# Substitutions at the interface of a minibinder with ribosomal protein bL21

The target is bL21, a protein of the large ribosomal subunit of Holospora, and the sequence used may represent one domain of it.

Target sequence: MYTVLKTGGKQYRVEQGRFLDVERLPCSVGDVLNLDGWSIQLEGAVLPAKILAVSLGEIKSKKVLIFKKKRRHNYRRKRGHRQVLTRVRIESIEI

Starting binder, 64 residues: GPSPLERLKEAYKRGDVKGIMAALPAAFEIGEDDPEYLDAVLEVLAPIIEFLQERQAEEAAENQ

The two are predicted to dock like this:
Amino acid sequence: MYTVLKTGGKQYRVEQGRFLDVERLPCSVGDVLNLDGWSIQLEGAVLPAKILAVSLGEIKSKKVLIFKKKRRHNYRRKRGHRQVLTRVRIESIEI
Amino acid sequence: GPSPLERLKEAYKRGDVKGIMAALPAAFEIGEDDPEYLDAVLEVLAPIIEFLQERQAEEAAENQ
Repeated sequence: MYTVLKTGGKQYRVEQGRFLDVERLPCSVGDVLNLDGWSIQLEGAVLPAKILAVSLGEIKSKKVLIFKKKRRHNYRRKRGHRQVLTRVRIESIEI
Repeated sequence: GPSPLERLKEAYKRGDVKGIMAALPAAFEIGEDDPEYLDAVLEVLAPIIEFLQERQAEEAAENQ
């Protein structure tokens, strides 16, 4: 059985009690979030899942563009670009 | 042989539910240590979920 959270046009594998960083959500630290997803049963049945999470706030991640010296020009130096994500803790998964 | 992600994609293209479910454990296992691999698995899983739901609805209708 696998639980998949769908939010922000992306999918994430989730488990109760785990943390994950998702596409930015309009929420504040401490907000309780009711998120939607799916539970995939071992036999291939898919059930709707309600995922309760708590926002831990926004974080910035560092995205490093590692590209084997494919450097022939100086365009827009994207060094140090960071995406803003929302960190959440999964409190419960209700099938 | 083909990776679990490739097996997942091929099983989905064939509509092979048993093949889909057989590939998932190994795909997620690799994804535990490889975030980019996990992202690719989850992206493929989105249309797979829709396929499984449609199959479930068709089976329910056939039992009417």

The site lies mostly on strands of the target. It includes Tyr2, Val4 and Gln11 to Arg13, together with a largely hydrophobic stretch from Trp38 to Val46 that contains a short loop. The binder meets it with helices 2 and 3. All structures and outcomes here come from computational prediction, and none is measured in an assay. Each mutant is made from the best design so far and compared with it.

## Helices 2 and 3 against the strands

The first mutant changes proline 25 to lysine, leucine 42 to phenylalanine and arginine 55 to glutamine. In helix 2, Pro25 grazes target Tyr2. In helix 3, Leu42 rests against target Gln11 and Tyr12, and Arg55 brushes target Glu43 and Gly44. Predicted binding is greatly impaired. Lys25 lies against target Tyr2, Phe42 additionally reaches target Val4, and Gln55 has no lasting contact. Binder Leu24 meets target Ile40 and binder Glu32 pairs with target Arg13, while binder Ala46 leaves target Gln11. These mostly added contacts do not explain the loss.

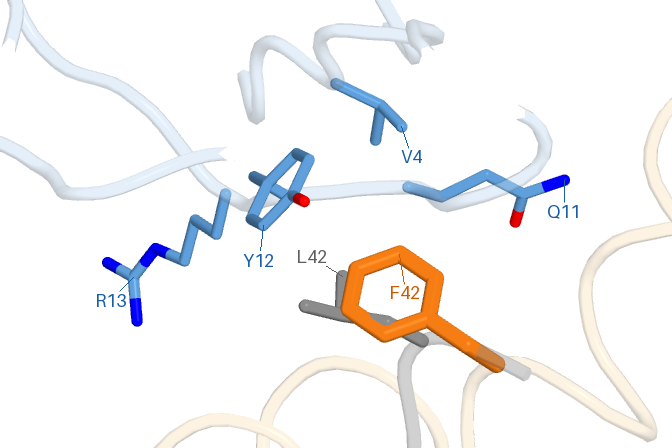
Leucine 42 to phenylalanine beside target Val4, Gln11, Tyr12 and Arg13, with the old side chain gray, the new one orange and target residues blue. Throughout, dashed lines are the polar contacts of just the one model drawn; some don't hold up in repeat predictions, and the text doesn't count them.

The next mutant changes glutamine 56 to valine in helix 3. Gln56 contacts target Ala45 and Val46 and hydrogen bonds to the latter's backbone. Checked in silico, this looks like a downgrade. Val56 keeps no steady contact, probably because it is shorter and its side chain cannot form the hydrogen bond.

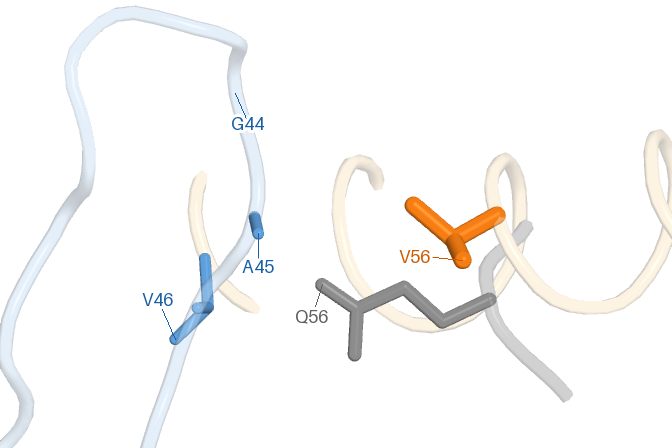
Glutamine 56 to valine, with target Gly44, Ala45 and Val46.

Another mutant combines lysine 13 to arginine in helix 1 with glutamine 53 to methionine and glutamate 54 to arginine in helix 3. Of the old residues, only Gln53 engages the target, at Trp38 and Val46. The computed verdict is a gain, and all three are carried forward. Met53 lies against target Val46, while both new arginines stay off the interface. Methionine plausibly suits this nonpolar patch better than an amide does, but its contribution is not isolated.

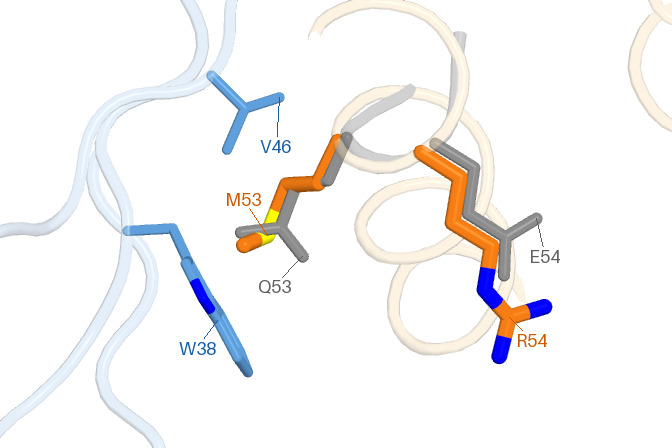
Glutamine 53 to methionine and glutamate 54 to arginine, with target Trp38 and Val46.

## The helix backbones near target Gln11 and Tyr2

Alanine 46 to proline alters a helix 3 residue that sits against target Gln11. The predicted result is a loss relative to the best design so far. Pro46 keeps that contact, but binder Leu45 loses target Ile40 and binder Ile49 loses target Val4. Proline lacks a backbone amide hydrogen and may distort the helix, displacing its neighbors.

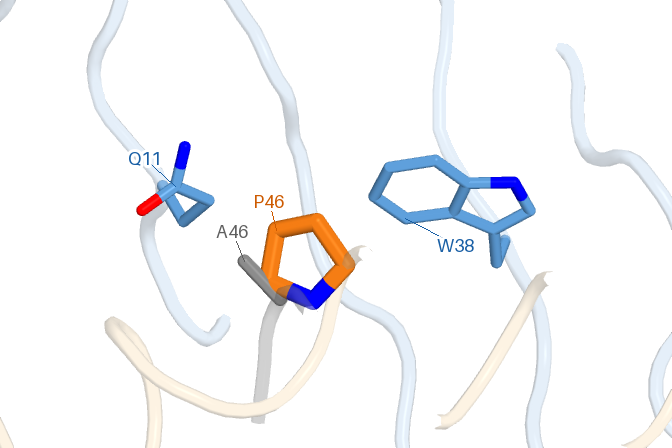
Alanine 46 to proline, with target Gln11 and Trp38.

Alanine 46 to proline, facing target Gln11, is next paired with arginine 55 to lysine, at a position now without steady contact. In terms of modelled binding, the pair is a step backward. Pro46 still touches target Gln11, Lys55 finds no partner, and the same neighboring contacts disappear, which points again to the proline.

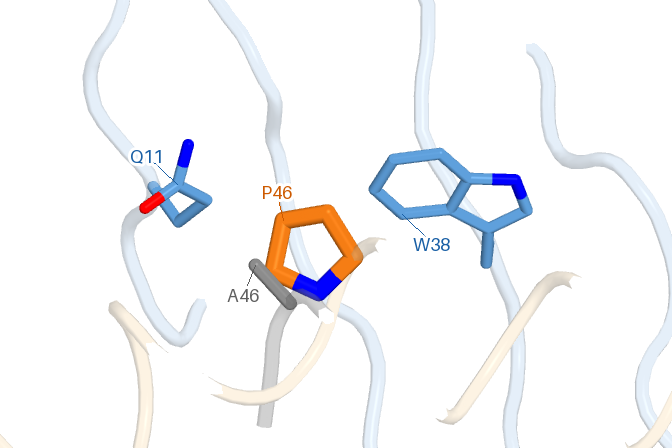
Alanine 46 to proline in the double mutant, with target Gln11 and Trp38.

Proline 25 to glycine changes the helix 2 residue that grazes target Tyr2. Predicted binding is improved, and Gly25 is kept. It touches Tyr2 just as lightly, so the contacts do not account for the gain. Removing the rigid ring may let helix 2 settle more favorably.

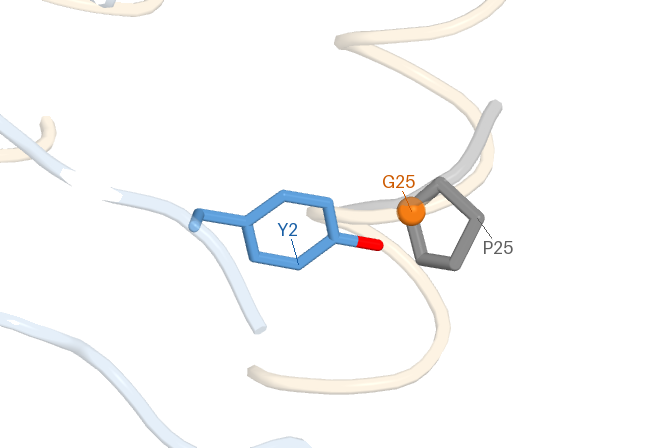
Proline 25 to glycine, with target Tyr2.

The following mutant joins glutamate 32 to aspartate with alanine 46 to proline. Glu32, in helix 2, has no steady partner, and Ala46 contacts target Gln11. In silico, the combination looks like a wash, and it is not retained. Asp32 forms a salt bridge with target Arg13, Pro46 stays against target Gln11, and target Ile40 gains contact with binder Leu24 while losing binder Leu45. The salt bridge may offset a cost of the proline, although the background now also includes Gly25.

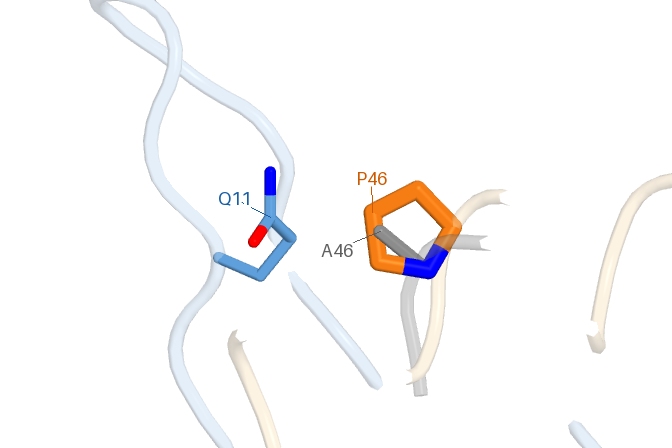
Alanine 46 to proline, with target Gln11.

## The hydrophobic patch and the binder's C-terminal end

Methionine 21 to glutamate, arginine 54 to glutamate and alanine 61 to lysine are tried together. Met21, in helix 2, nestles against target Ile40, Leu42 and Gly44, while the other two make no steady contact. The computed verdict is a large loss. The binder can no longer be placed reliably, so its new contacts are unknown. A charge in the nonpolar surroundings of Met21 is a likely cause, though it is not tested alone.

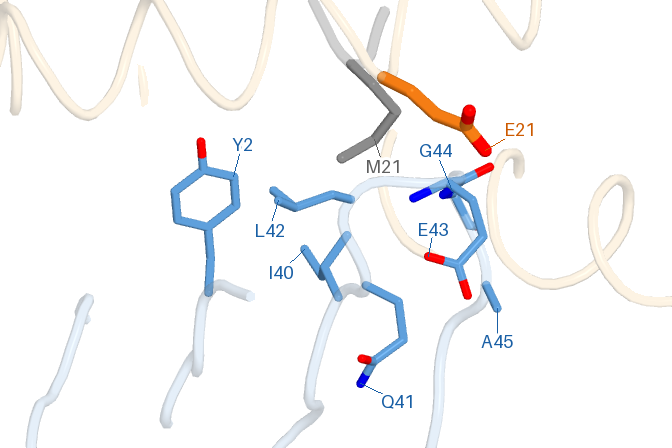
Methionine 21 to glutamate, laid onto the earlier design's pose, with target Tyr2 and Ile40 through Ala45.

Glutamate 62 to alanine alters the end of helix 3, where the old residue does not engage the target. The predicted result is parity with the best design so far, and Glu62 stays. Ala62 is equally uninvolved, consistent with a position outside the interface.

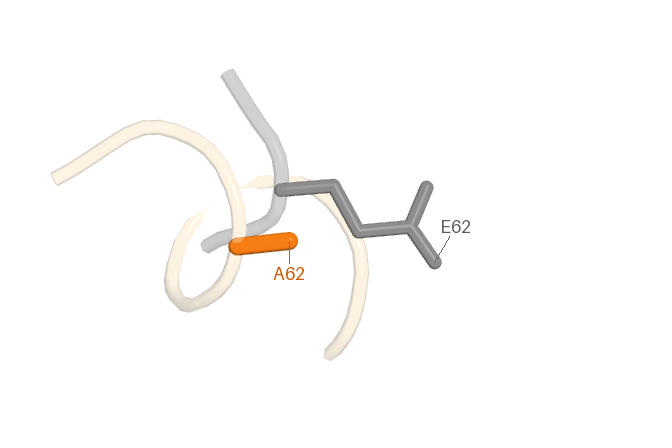
Glutamate 62 to alanine, with no target residue close enough to be drawn.

The next mutant changes methionine 21 to phenylalanine, phenylalanine 28 to glutamate and leucine 45 to phenylalanine. Met21 covers target Ile40, Leu42 and Gly44, Phe28 lies on target Tyr2 and Arg13, and Leu45 meets target Ile40. For predicted binding, this is a long step backward. No dependable arrangement of the complex emerges. Removing the ring at position 28 or crowding target Ile40 with new rings could each contribute.

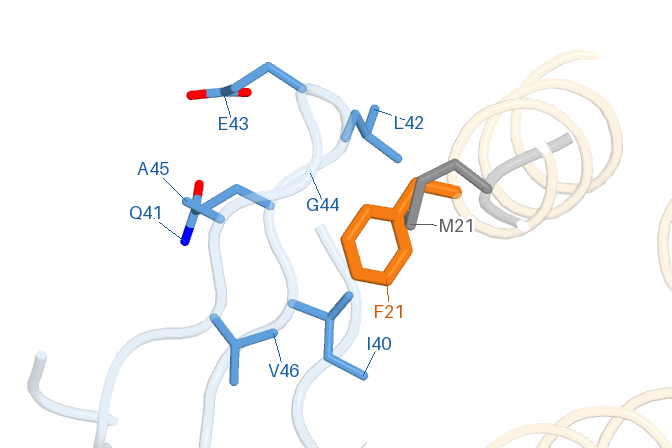
Methionine 21 to phenylalanine, with target Ile40 through Val46.

## The face of helix 3

Leucine 42 to tyrosine is paired with glutamine 56 to glutamate. Binder Leu42 contacts target Gln11 and Tyr12, and Gln56 touches target Val46 and bonds to its backbone. Modelled binding is severely impaired, and the binder's placement becomes uncertain. Tyrosine may be too bulky, as phenylalanine may be in the first mutant, and a charged glutamate side chain cannot donate a hydrogen bond as glutamine can.

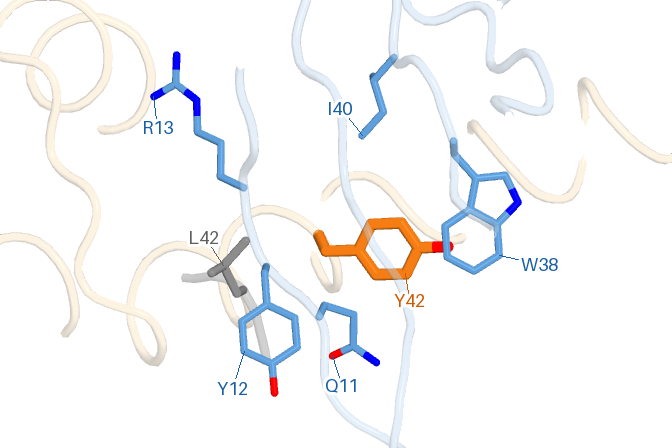
Leucine 42 to tyrosine, laid onto the earlier design's pose, with target Gln11, Tyr12, Arg13, Trp38 and Ile40.

Leucine 52 to glutamine replaces a side chain that leans on target Val46. Checked computationally, it looks like a major downgrade, with no trustworthy bound structure. Since this substitution stands alone and changes polarity more than size, position 52 appears to need a hydrophobic residue, whether for the contact or for the binder's own fold.

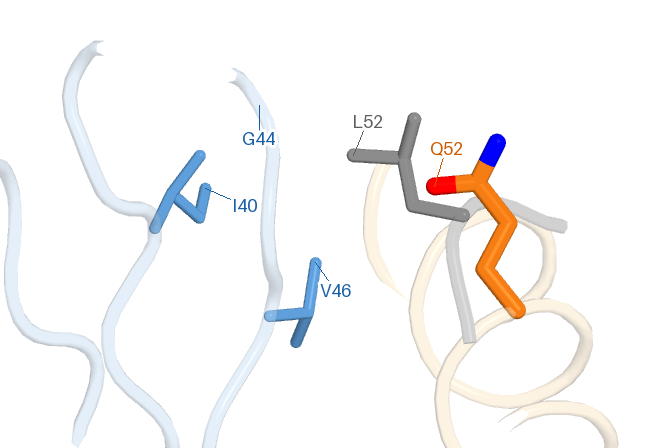
Leucine 52 to glutamine, with target Ile40, Gly44 and Val46.

## Around the target's Ile40 to Val46 segment

One mutant combines methionine 21 to threonine, methionine 53 to phenylalanine and glutamine 56 to tyrosine. Met21 sits on target Ile40, Leu42 and Gly44, Met53 on target Trp38 and Val46, and Gln56 bonds to the backbone of that valine. The predicted verdict is a heavy loss, and the complex is too uncertain to show contacts. Threonine may be too short and polar, and the aromatic rings may fit poorly around target Val46.

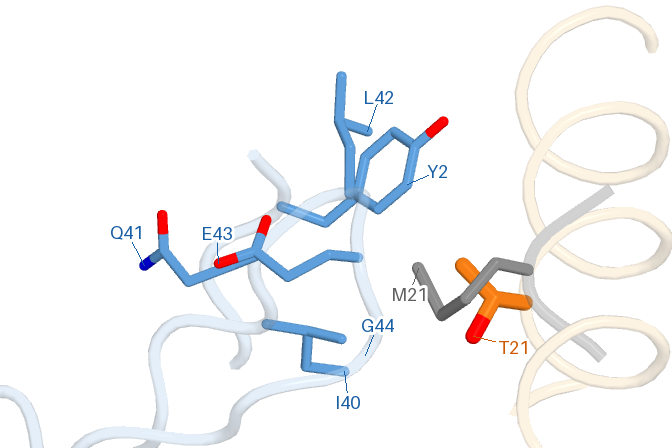
Methionine 21 to threonine, laid onto the earlier design's pose, with target Tyr2 and Ile40 through Gly44.

Another changes methionine 21 to isoleucine, leucine 42 to phenylalanine and glutamine 56 to asparagine. The old residues engage, respectively, the target's Ile40 patch, its Gln11 and Tyr12, and its Val46. The computed result is a large loss relative to the best design so far, without a reliable binding geometry. Each substitution roughly preserves polarity, which suggests that branching, bulk or reach matters at one or more of these positions.

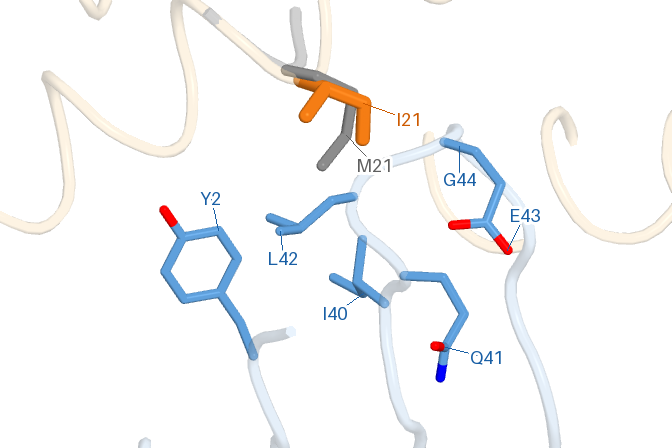
Methionine 21 to isoleucine, with target Tyr2 and Ile40 through Gly44.

Methionine 21 to asparagine comes with methionine 53 to leucine and alanine 61 to lysine. Met21 occupies the same patch, Met53 contacts target Trp38 and Val46, and Ala61 has no partner. In expected binding, the mutant falls far behind, and its position on the target is unresolved. A short polar side chain at position 21 is a plausible cause, although the accompanying substitutions cannot be excluded.

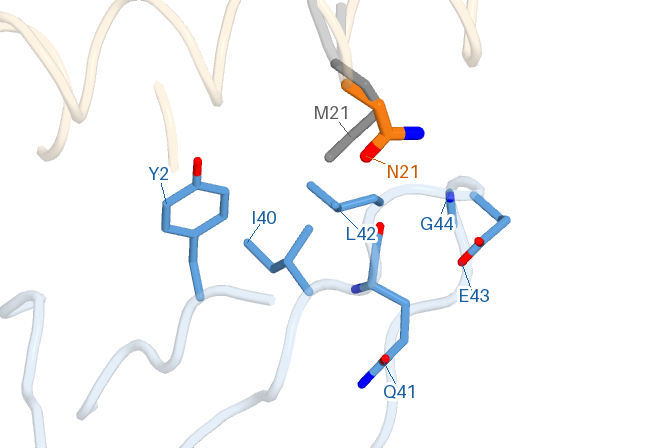
Methionine 21 to asparagine, with target Tyr2 and Ile40 through Gly44.

## The target's Gln11 to Arg13 strand

Glutamate 32 to aspartate is now combined with leucine 42 to asparagine. Glu32 has no steady contact, and binder Leu42 rests on target Gln11 and Tyr12. Predicted binding is improved, and both substitutions are kept. Asn42 preserves those contacts and adds a hydrogen bond to the backbone of target Arg13. Asp32 forms a salt bridge with that arginine, despite lying near the like charge of target Glu15. Binder Leu45 shifts from target Ile40 to Val4, and binder Leu24 loses a contact with target Tyr2. The new polar interactions probably help anchor the binder to this strand, but neither substitution is tested alone.

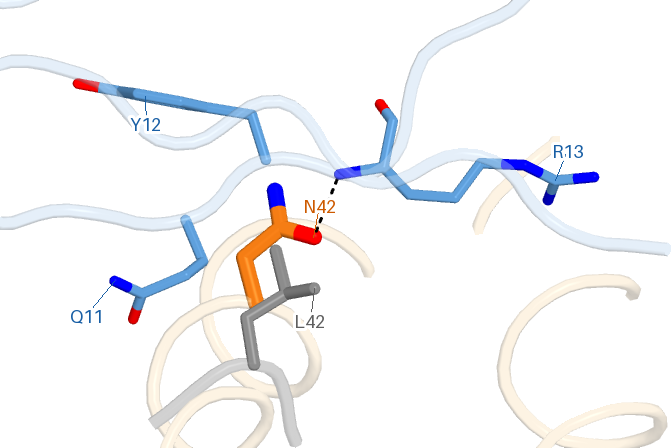
Leucine 42 to asparagine, with target Gln11, Tyr12 and Arg13.

## The whole interface

This last mutant is the best design overall. It is predicted to be far better than the start, with a confidently modelled interface, and it differs by binder residues Arg13, Gly25, Asp32, Asn42, Met53 and Arg54.

Final sequence: GPSPLERLKEAYRRGDVKGIMAALGAAFEIGDDDPEYLDAVNEVLAPIIEFLMRRQAEEAAENQ

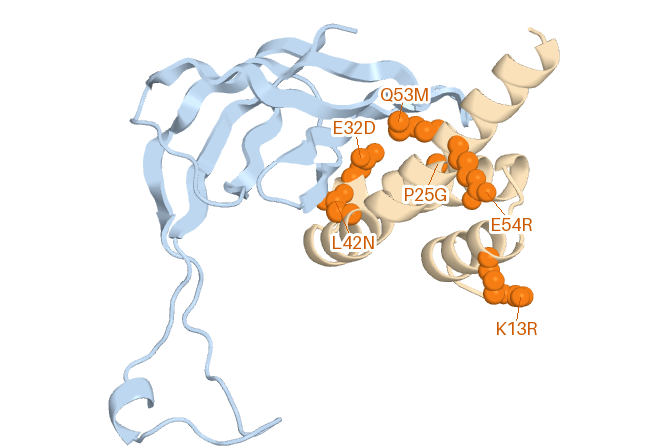
The final complex, with the target pale blue, the binder pale orange and side chains that differ from the start as orange spheres.

The predictions favor a binder with a hydrophobic face. Met21 covers target Tyr2, Ile40, Leu42 and Gly44, and aromatic Phe28 lies on target Tyr2 and Arg13. Leu45 and Ile49 meet target Val4, with Ile49 also reaching Trp38 and Ile40, while Leu52 and Met53 lie against target Val46. Among these binder residues, only Leu52 is tested by a single substitution.

Around that face, the predictions favor amides that reach the target backbone, Gln56 at target Val46 and Asn42 at target Arg13, along with acidic Asp32 opposite that arginine. They prefer glycine at position 25 and alanine at 46 to proline. They disfavor polar glutamine at 52 and short, nonpolar valine at 56. Every mutant that replaces Met21 or puts an aromatic ring at binder position 42 also fares far worse, although always in company with other substitutions.